The target is a YqcC family protein from Gammaproteobacteria. Its binding site is a mostly helical surface with loops at the edges, where nonpolar side chains lie among several charged ones.

Target sequence: MSTDHISALLIELEQELQHLSMWESIPPSVDALASTEPFCIDTLALNQWLQWIFIPRLRALIEGGLPLPLNCSILPIAEEFCSQQSDDCAKLLIIVTKIDQYLS

The starting design is an 85-residue minibinder: SKEAERKAKKVKKLRKKLEKLMEKAAGEGAEEEIKEIIDEFIELAKEFKGDKEVEQLYGLFIAILVIFGFRELLLELVRKYEELQ

Predicted complex (target, then binder):
């Protein structure tokens, strides 16, 4: 598969996070970013990990012409995150599902 | 183990350098300091391939370079680290 598809998915992800008001202008603290847990699950909300770590990493890999990581599994964490939100996260979950499938 | 203690000390040292970089903001000499930290981090990643704490430092480093807008240094970090994988 070409990287054009994953690039489009990253744009969709950013746009949906902005639509949900989950795209932040103020970064997380250093302590939160330095978590030793996967996805910084103990210190960051999923939208923060996506914005400040995941999206920039993948965009840098695409721009550099480097292989993307495989066996990505964001969907279970996204389902838990969305279950705690009052807003409808259905579109976010669809986008995450496509990203997981692309990176499988 | 003694190897685990040595790795922990190196991780702690680099984490503190990254924390100071965050506190310092994008000031004079920051790019030169970041290039040095990249070199130290890549050596650590070579020595302890697959280590979860080193992977967490990678995420912290990415976020710092994004926050300060060091796009070329972000590309350098990502290129060097991912080529080890």
């Amino acid at each position: 598969m070409s990287t054009d598809h994953i690039s489009a998915l990253l744009i969709e992800l950013e746009q949906e996070l902005q639509h949900l008001s989950m795209w932040e202008s103020i970064p997380p603290s250093v302590d939160a970013l330095a978590s030793t847990e996967p996805f910084c699950i103990d210190t960051l909300a999923l939208n923060q990990w996506l914005q400040w770590i995941f999206i920039p990493r993948l965009r840098a890999l695409i721009e550099g012409g480097l292989p993307l990581p495989l066996n990505c599994s964001i969907l279970p964490i996204a389902e838990e995150f969305c279950s705690q939100q009052s807003d409808d996260c259905a579109k976010l979950l669809i986008i995450v599902t496509k990203i997981d499938q692309y990176l499988s | 183990s003694k190897e685990a203690e040595r790795k922990a000390k190196k991780v702690k040292k680099l984490r503190k350098k990254l924390e100071k970089l965050m506190e310092k903001a994008a000031g004079e000499g920051a790019e030169e300091e970041i290039k040095e930290i990249i070199d130290e981090f890549i050596e650590l990643a070579k020595e302890f391939k697959g280590d979860k704490e080193v992977e967490q430092l990678y995420g912290l480093f990415i976020a710092i370079l994004v926050i300060f807008g060091f796009r070329e240094l972000l590309l350098e970090l990502v290129r060097k680290y991912e080529e080890l994988q």

The binder's helix 3 lies across target L33, W52 and P56, helix 4 meets target A60 and L61, and helix 1 reaches target V30. Each candidate adds mutations to the running best. All structures and binding changes here are computed predictions, not observations.

## Candidate 1: positions 42 and 52

The mutations are I to V at position 42, in helix 2, and K to P at position 52, in helix 3. Neither original residue has a lasting contact with the target. Relative to the starting design, the pair greatly strengthens the predicted association, and this becomes the running best.

The new residues make no lasting contact either, so contacts don't explain the gain. One or both may act on the binder's own fold.

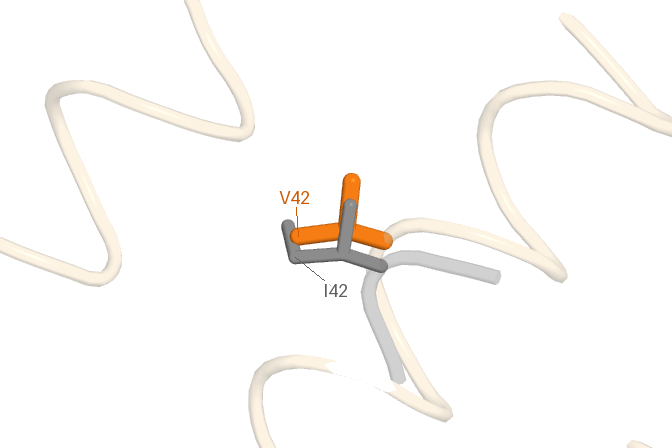
I to V at position 42, with the old side chain gray and the new one orange; target residues, blue in close-ups, are too distant to appear. Each close-up shows one of several predicted models, with close polar atoms joined by dashes; the description keeps to bonds found in a majority of the models.

## Candidate 2: positions 60 and 66

Helix 3 takes L to F at position 60 and V to R at position 66. The leucine rests on target L33 and A34, the valine on target W52 and P56. Set against the running best, this variant is predicted to be a much weaker binder and is dropped.

Both replacements keep those contacts and F60 adds target V30, but binder A63 loses target W52. Added bulk may shift the helix, or the arginine may be repelled by target arginines nearby.

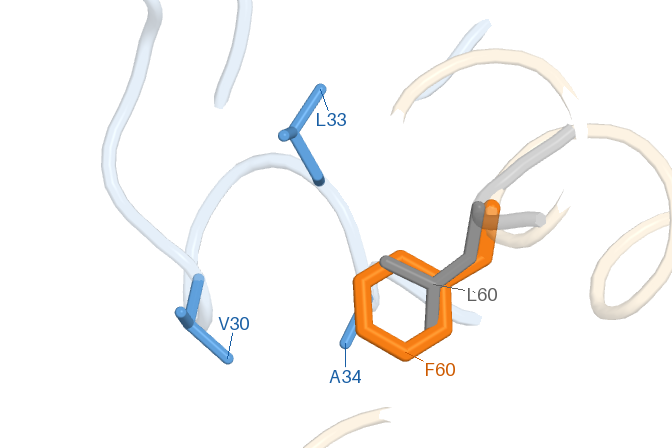
L to F at position 60, with target V30, L33 and A34.

## Candidate 3: positions 15, 19 and 22

Helix 1 takes R to A at position 15, E to Q at position 19 and M to K at position 22. R15 hydrogen-bonds to the backbone of target A34. E19 and M22 touch target V30, with E19 near the like charge of target D31. With these mutations, modelled binding comes out about equal to the running best, which stays.

A15 has no lasting contact and K22 only grazes V30, but Q19 takes over the hydrogen bond to A34. Gains and losses may cancel.

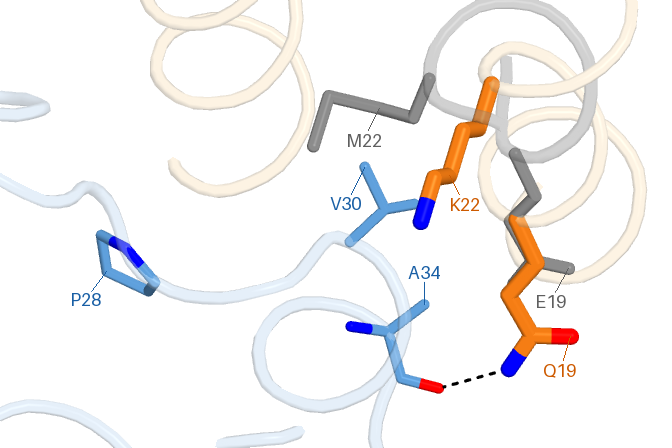
E to Q at position 19 and M to K at position 22, with target P28, V30 and A34.

## Candidate 4: position 74

L to F at position 74 enlarges a helix 4 residue that just brushes target P56. The variant is expected to bind far worse, so the leucine stays.

No reliable bound arrangement emerges. A rigid ring may need more room than this lightly touching position offers.

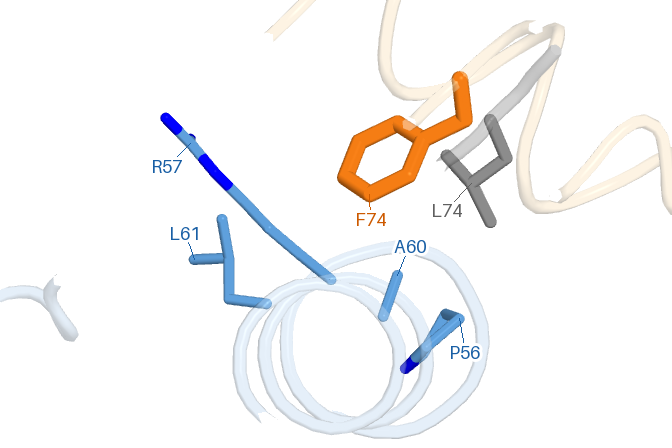
L to F at position 74, with target P56, R57, A60 and L61.

## Candidate 5: position 78

V to Y at position 78 replaces a small helix 4 side chain seated against target A60 and L61. The variant's predicted grip on the target is much looser than before, and it is set aside.

Its placement on the target is uncertain. Tyrosine is plausibly too large to fit where the two helices meet.

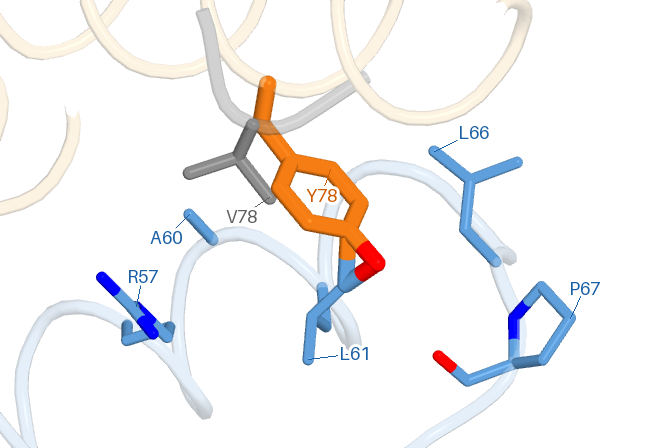
V to Y at position 78, with target R57, A60, L61 and L66.

## Candidate 6: positions 67 and 74

This candidate pairs I to M at position 67 with L to Y at position 74. The isoleucine sits against target P27 and W52, while the leucine skims target P56. Relative to the running best, the pair sharply weakens the computed association and is discarded.

The new contacts can't be assigned with confidence. A second ring at position 74 suggests crowding again, though the methionine may contribute.

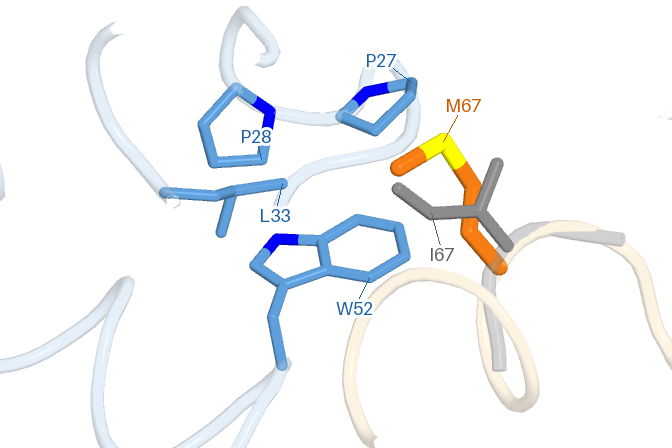
I to M at position 67, overlaid on the earlier design's pose, with target P27, P28, L33 and W52.

## Candidate 7: position 82

E to F at position 82 replaces a helix 4 glutamate that forms a salt bridge with target R57 and touches target L61. Set against the running best, the variant is a far weaker binder in the prediction, so E82 remains.

F82 lies against target L66 and P67 instead. Binder E55 picks up R57, while binder A63 loses target W52. The new contacts apparently can't replace the original charge pair and packing.

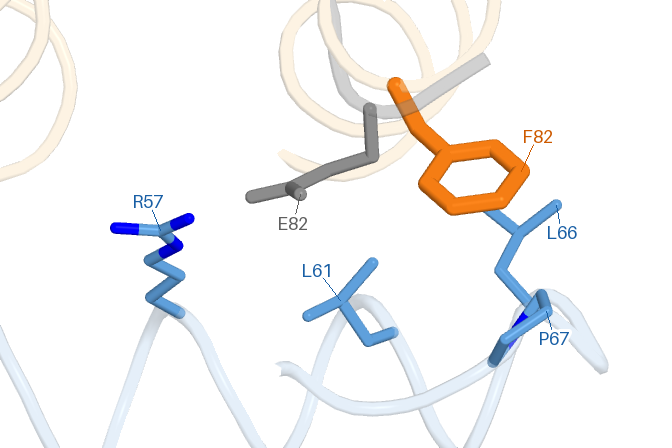
E to F at position 82, with target R57, L61, L66 and P67.

## Candidate 8: positions 56 and 62

Helix 3 takes Q to V at position 56 and I to V at position 62. The glutamine touches target T36 and hydrogen-bonds to the backbone of target E37, and the isoleucine leans on target R57. With both valines, predicted binding comes out much weaker than for the running best, and neither is kept.

The complex has no dependable geometry. Valine lacks a hydrogen-bonding side chain and shortens both residues, so either mutation could be responsible.

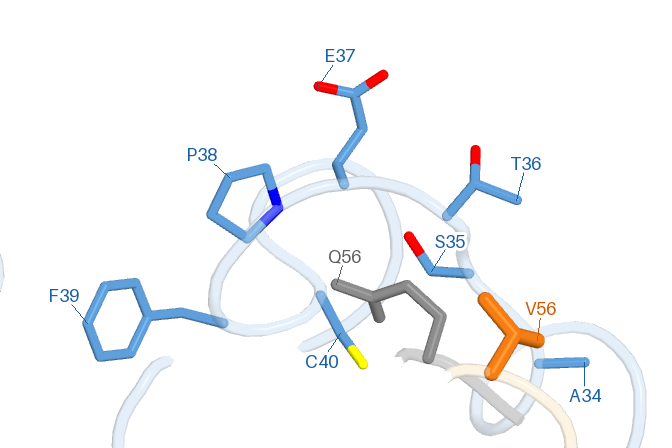
Q to V at position 56, with target A34 through C40.

## Candidate 9: positions 78 and 82

Here V to I at position 78 joins E to L at position 82. The valine contacts target A60 and L61, and the glutamate touches L61 and pairs with target R57. The variant is predicted to bind far worse and is dropped.

It can't be placed reliably on the target. Leucine cannot form the salt bridge, which echoes candidate 7, but extra bulk at position 78 may also matter.

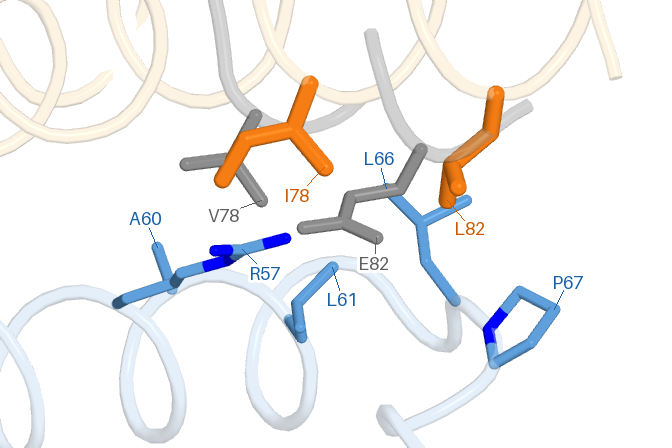
V to I at position 78 and E to L at position 82, with target R57, A60, L61 and L66.

## Candidate 10: position 22

M to A at position 22 trims a helix 1 side chain resting on target V30. The modelled grip is much looser than before, so the methionine stays.

A22 hardly reaches V30, and binder Q56 loses its hydrogen bond to target E37. Yet lysine also made little contact here in candidate 3, without a net cost. Perhaps its longer chain, or the accompanying mutations, compensated.

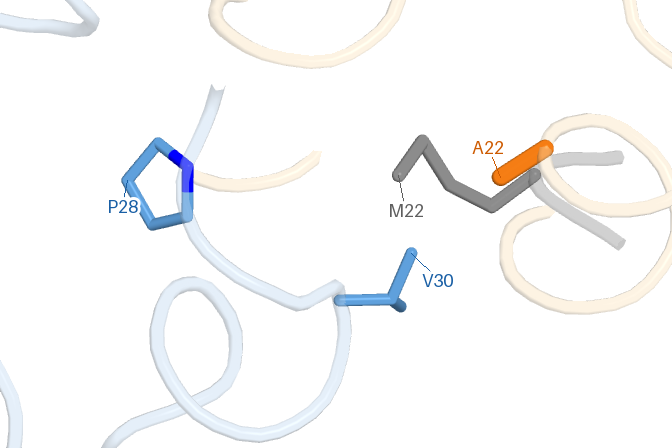
M to A at position 22, with target P28 and V30.

## Candidate 11: positions 56, 59 and 66

Helix 3 takes Q to N at position 56, G to N at position 59 and V to E at position 66. The glutamine contacts target T36 and the E37 backbone, the glycine scarcely meets target I53, and the valine lies on target W52 and P56. Relative to the running best, the trio strengthens the predicted association, and all three carry forward.

N56 keeps T36 without the hydrogen bond, N59 settles against I53, and E66 retains the valine's partners. Binder R15 trades target A34 for a salt bridge with target D31, binder L74 closes onto P56, and binder R71 nears the like charge of target R59. Fuller packing and an acid near the target's arginines may both help, but no single mutation can be credited.

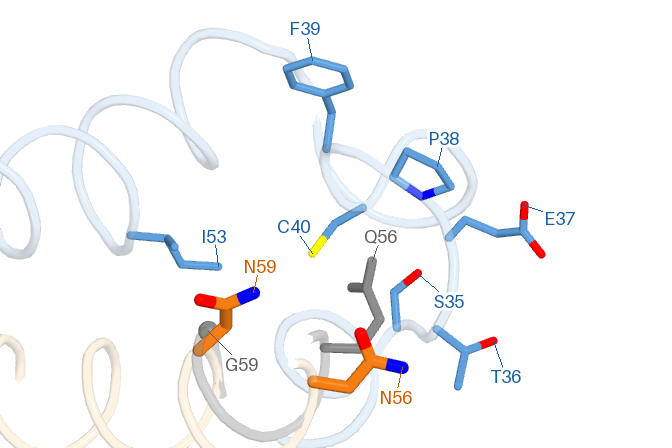
Q to N at position 56 and G to N at position 59, with target S35 through C40 and I53.

## Candidate 12: positions 67, 74 and 82

The mutations are I to F at position 67, L to A at position 74 and E to T at position 82. On the target, the isoleucine touches P27 and W52, the leucine P56, and the glutamate R57 and L61. Set against the running best, this is a much weaker predicted binder and is not kept.

No trustworthy arrangement is found. Crowding at 67, lost packing at 74 and a missing charge at 82 are all possible causes.

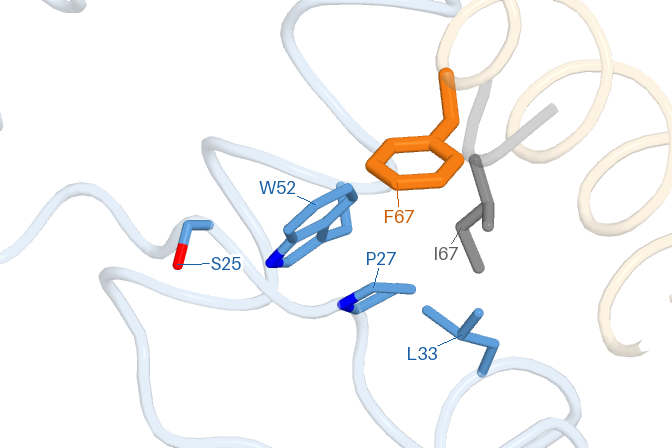
I to F at position 67, with target S25, P27, L33 and W52.

## Candidate 13: position 67

I to V at position 67 takes one carbon from the side chain against target P27 and W52. With valine, computed binding comes out far weaker than for the running best, so I67 stays.

V67 touches the same residues, and binder M22 even gains target P27. The contacts don't account for the loss, though valine may fill the space less snugly.

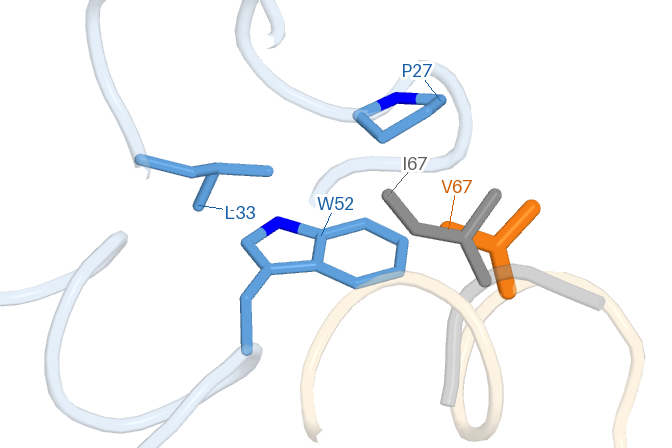
I to V at position 67, with target P27, L33 and W52.

## Candidate 14: positions 56 and 66

N to Q at position 56 and E to V at position 66 restore two starting residues while leaving binder N59. N56 touches target T36, and E66 touches target W52 and P56. The variant is expected to bind much worse, and the running best stands.

Both positions keep those partners, but binder R15 loses target D31, binder L74 loses P56, and binder R71 moves from target R59. N59 alone therefore seems insufficient for candidate 11's gain, which also needs N56, E66 or both.

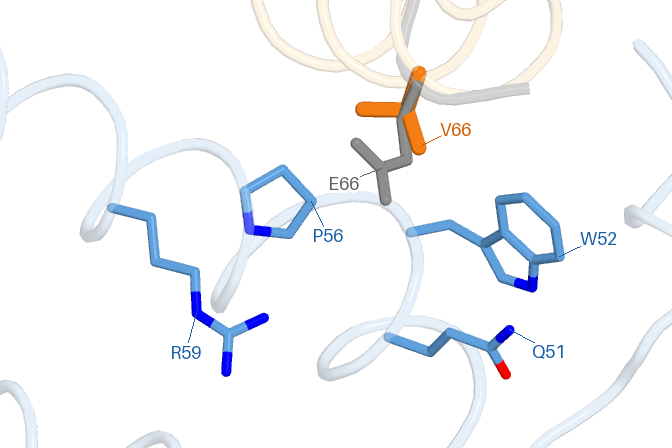
E to V at position 66, with target Q51, W52, P56 and R59.

## Candidate 15: position 19

E to R at position 19 reverses the charge of a residue touching target V30 and close to target D31. The predicted grip is looser than before, so E19 remains.

R19 keeps V30 and forms a salt bridge with D31, but binder R15 loses its own bridge there. Binder L74 also leaves target P56, and binder R71 parts from target R59. The arginines at 15 and 19 may compete for one acid.

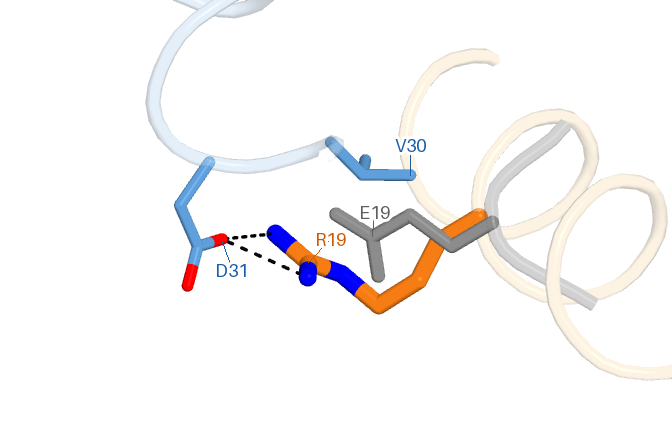
E to R at position 19, with target V30 and D31.

## Candidate 16: position 59

N to L at position 59 changes the helix 3 residue lying against target I53. Relative to the running best, leucine strengthens the modelled association and is carried forward.

L59 still rests on I53, although binder A63 loses target W52. Leucine is similar in size to asparagine and probably suits this nonpolar partner better, having no amide that needs hydrogen bonds.

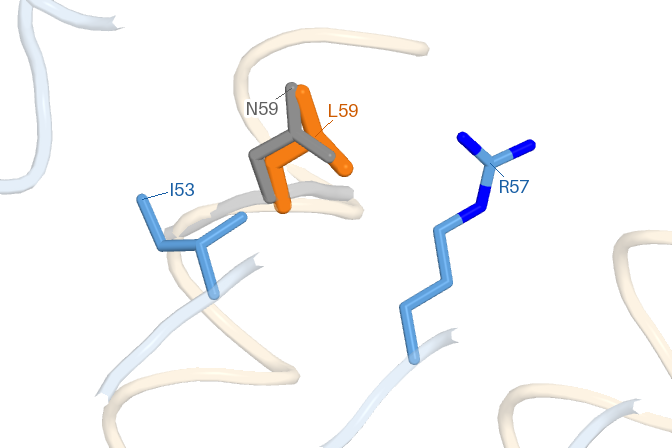
N to L at position 59, with target I53 and R57.

## Candidate 17: position 19

E to F at position 19 replaces the glutamate beside target V30 and D31 with a ring. Set against the running best, the variant is predicted to be a weaker binder and is dropped.

F19 spreads over target V30, D31 and A34, but binder R15 loses its salt bridge with D31 and binder L60 loses V30. As with arginine here, a larger residue appears to gain contacts at its neighbours' expense.

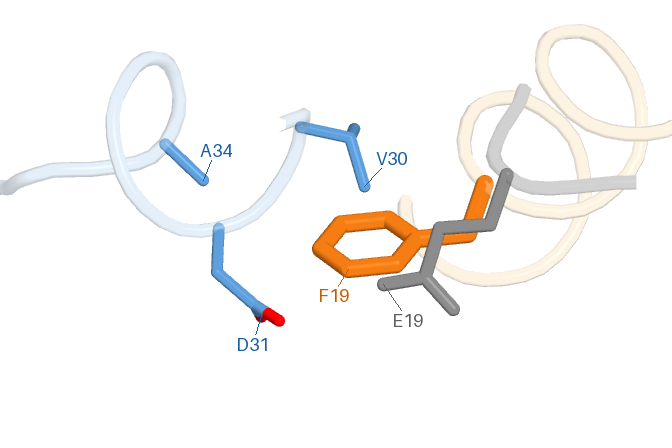
E to F at position 19, with target V30, D31 and A34.

## What this target wants

The overall best is candidate 16, predicted to bind far better than the start. It carries V42, P52, N56, L59 and E66.

Final sequence: SKEAERKAKKVKKLRKKLEKLMEKAAGEGAEEEIKEIIDEFVELAKEFKGDPEVENLYLLFIAILEIFGFRELLLELVRKYEELQ

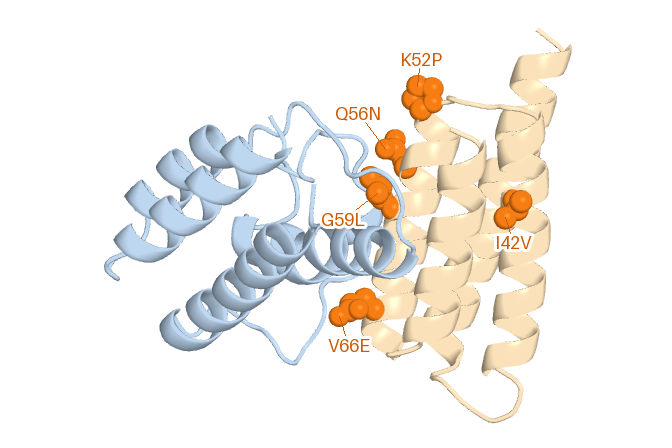
The final complex, with the target pale blue, the binder pale orange and side chains that differ from the start as orange spheres.

The predictions favor closely fitted aliphatic side chains on binder helix 3, particularly leucine at 59 against target I53 and isoleucine at 67 against target P27 and W52. Binder L60, I62 and A63 complete that face. They also favor two binder pairs whose members were never separated: N56 with E66, and V42 with P52 outside the interface.

On helix 4, they favor leucine at 74 and valine at 78 against target P56, A60 and L61, with glutamate at 82 pairing with target R57. On helix 1, they favor methionine at 22 against target V30 and arginine at 15 paired with target D31, with E19 left alongside despite its charge.

The changes to avoid in the binder are rings at 74 or 78, arginine or phenylalanine at 19, alanine at 22, valine at 67 and loss of the acid at 82. A new contact is worth judging together with the ones it displaces, since several candidates add one and still lose predicted binding.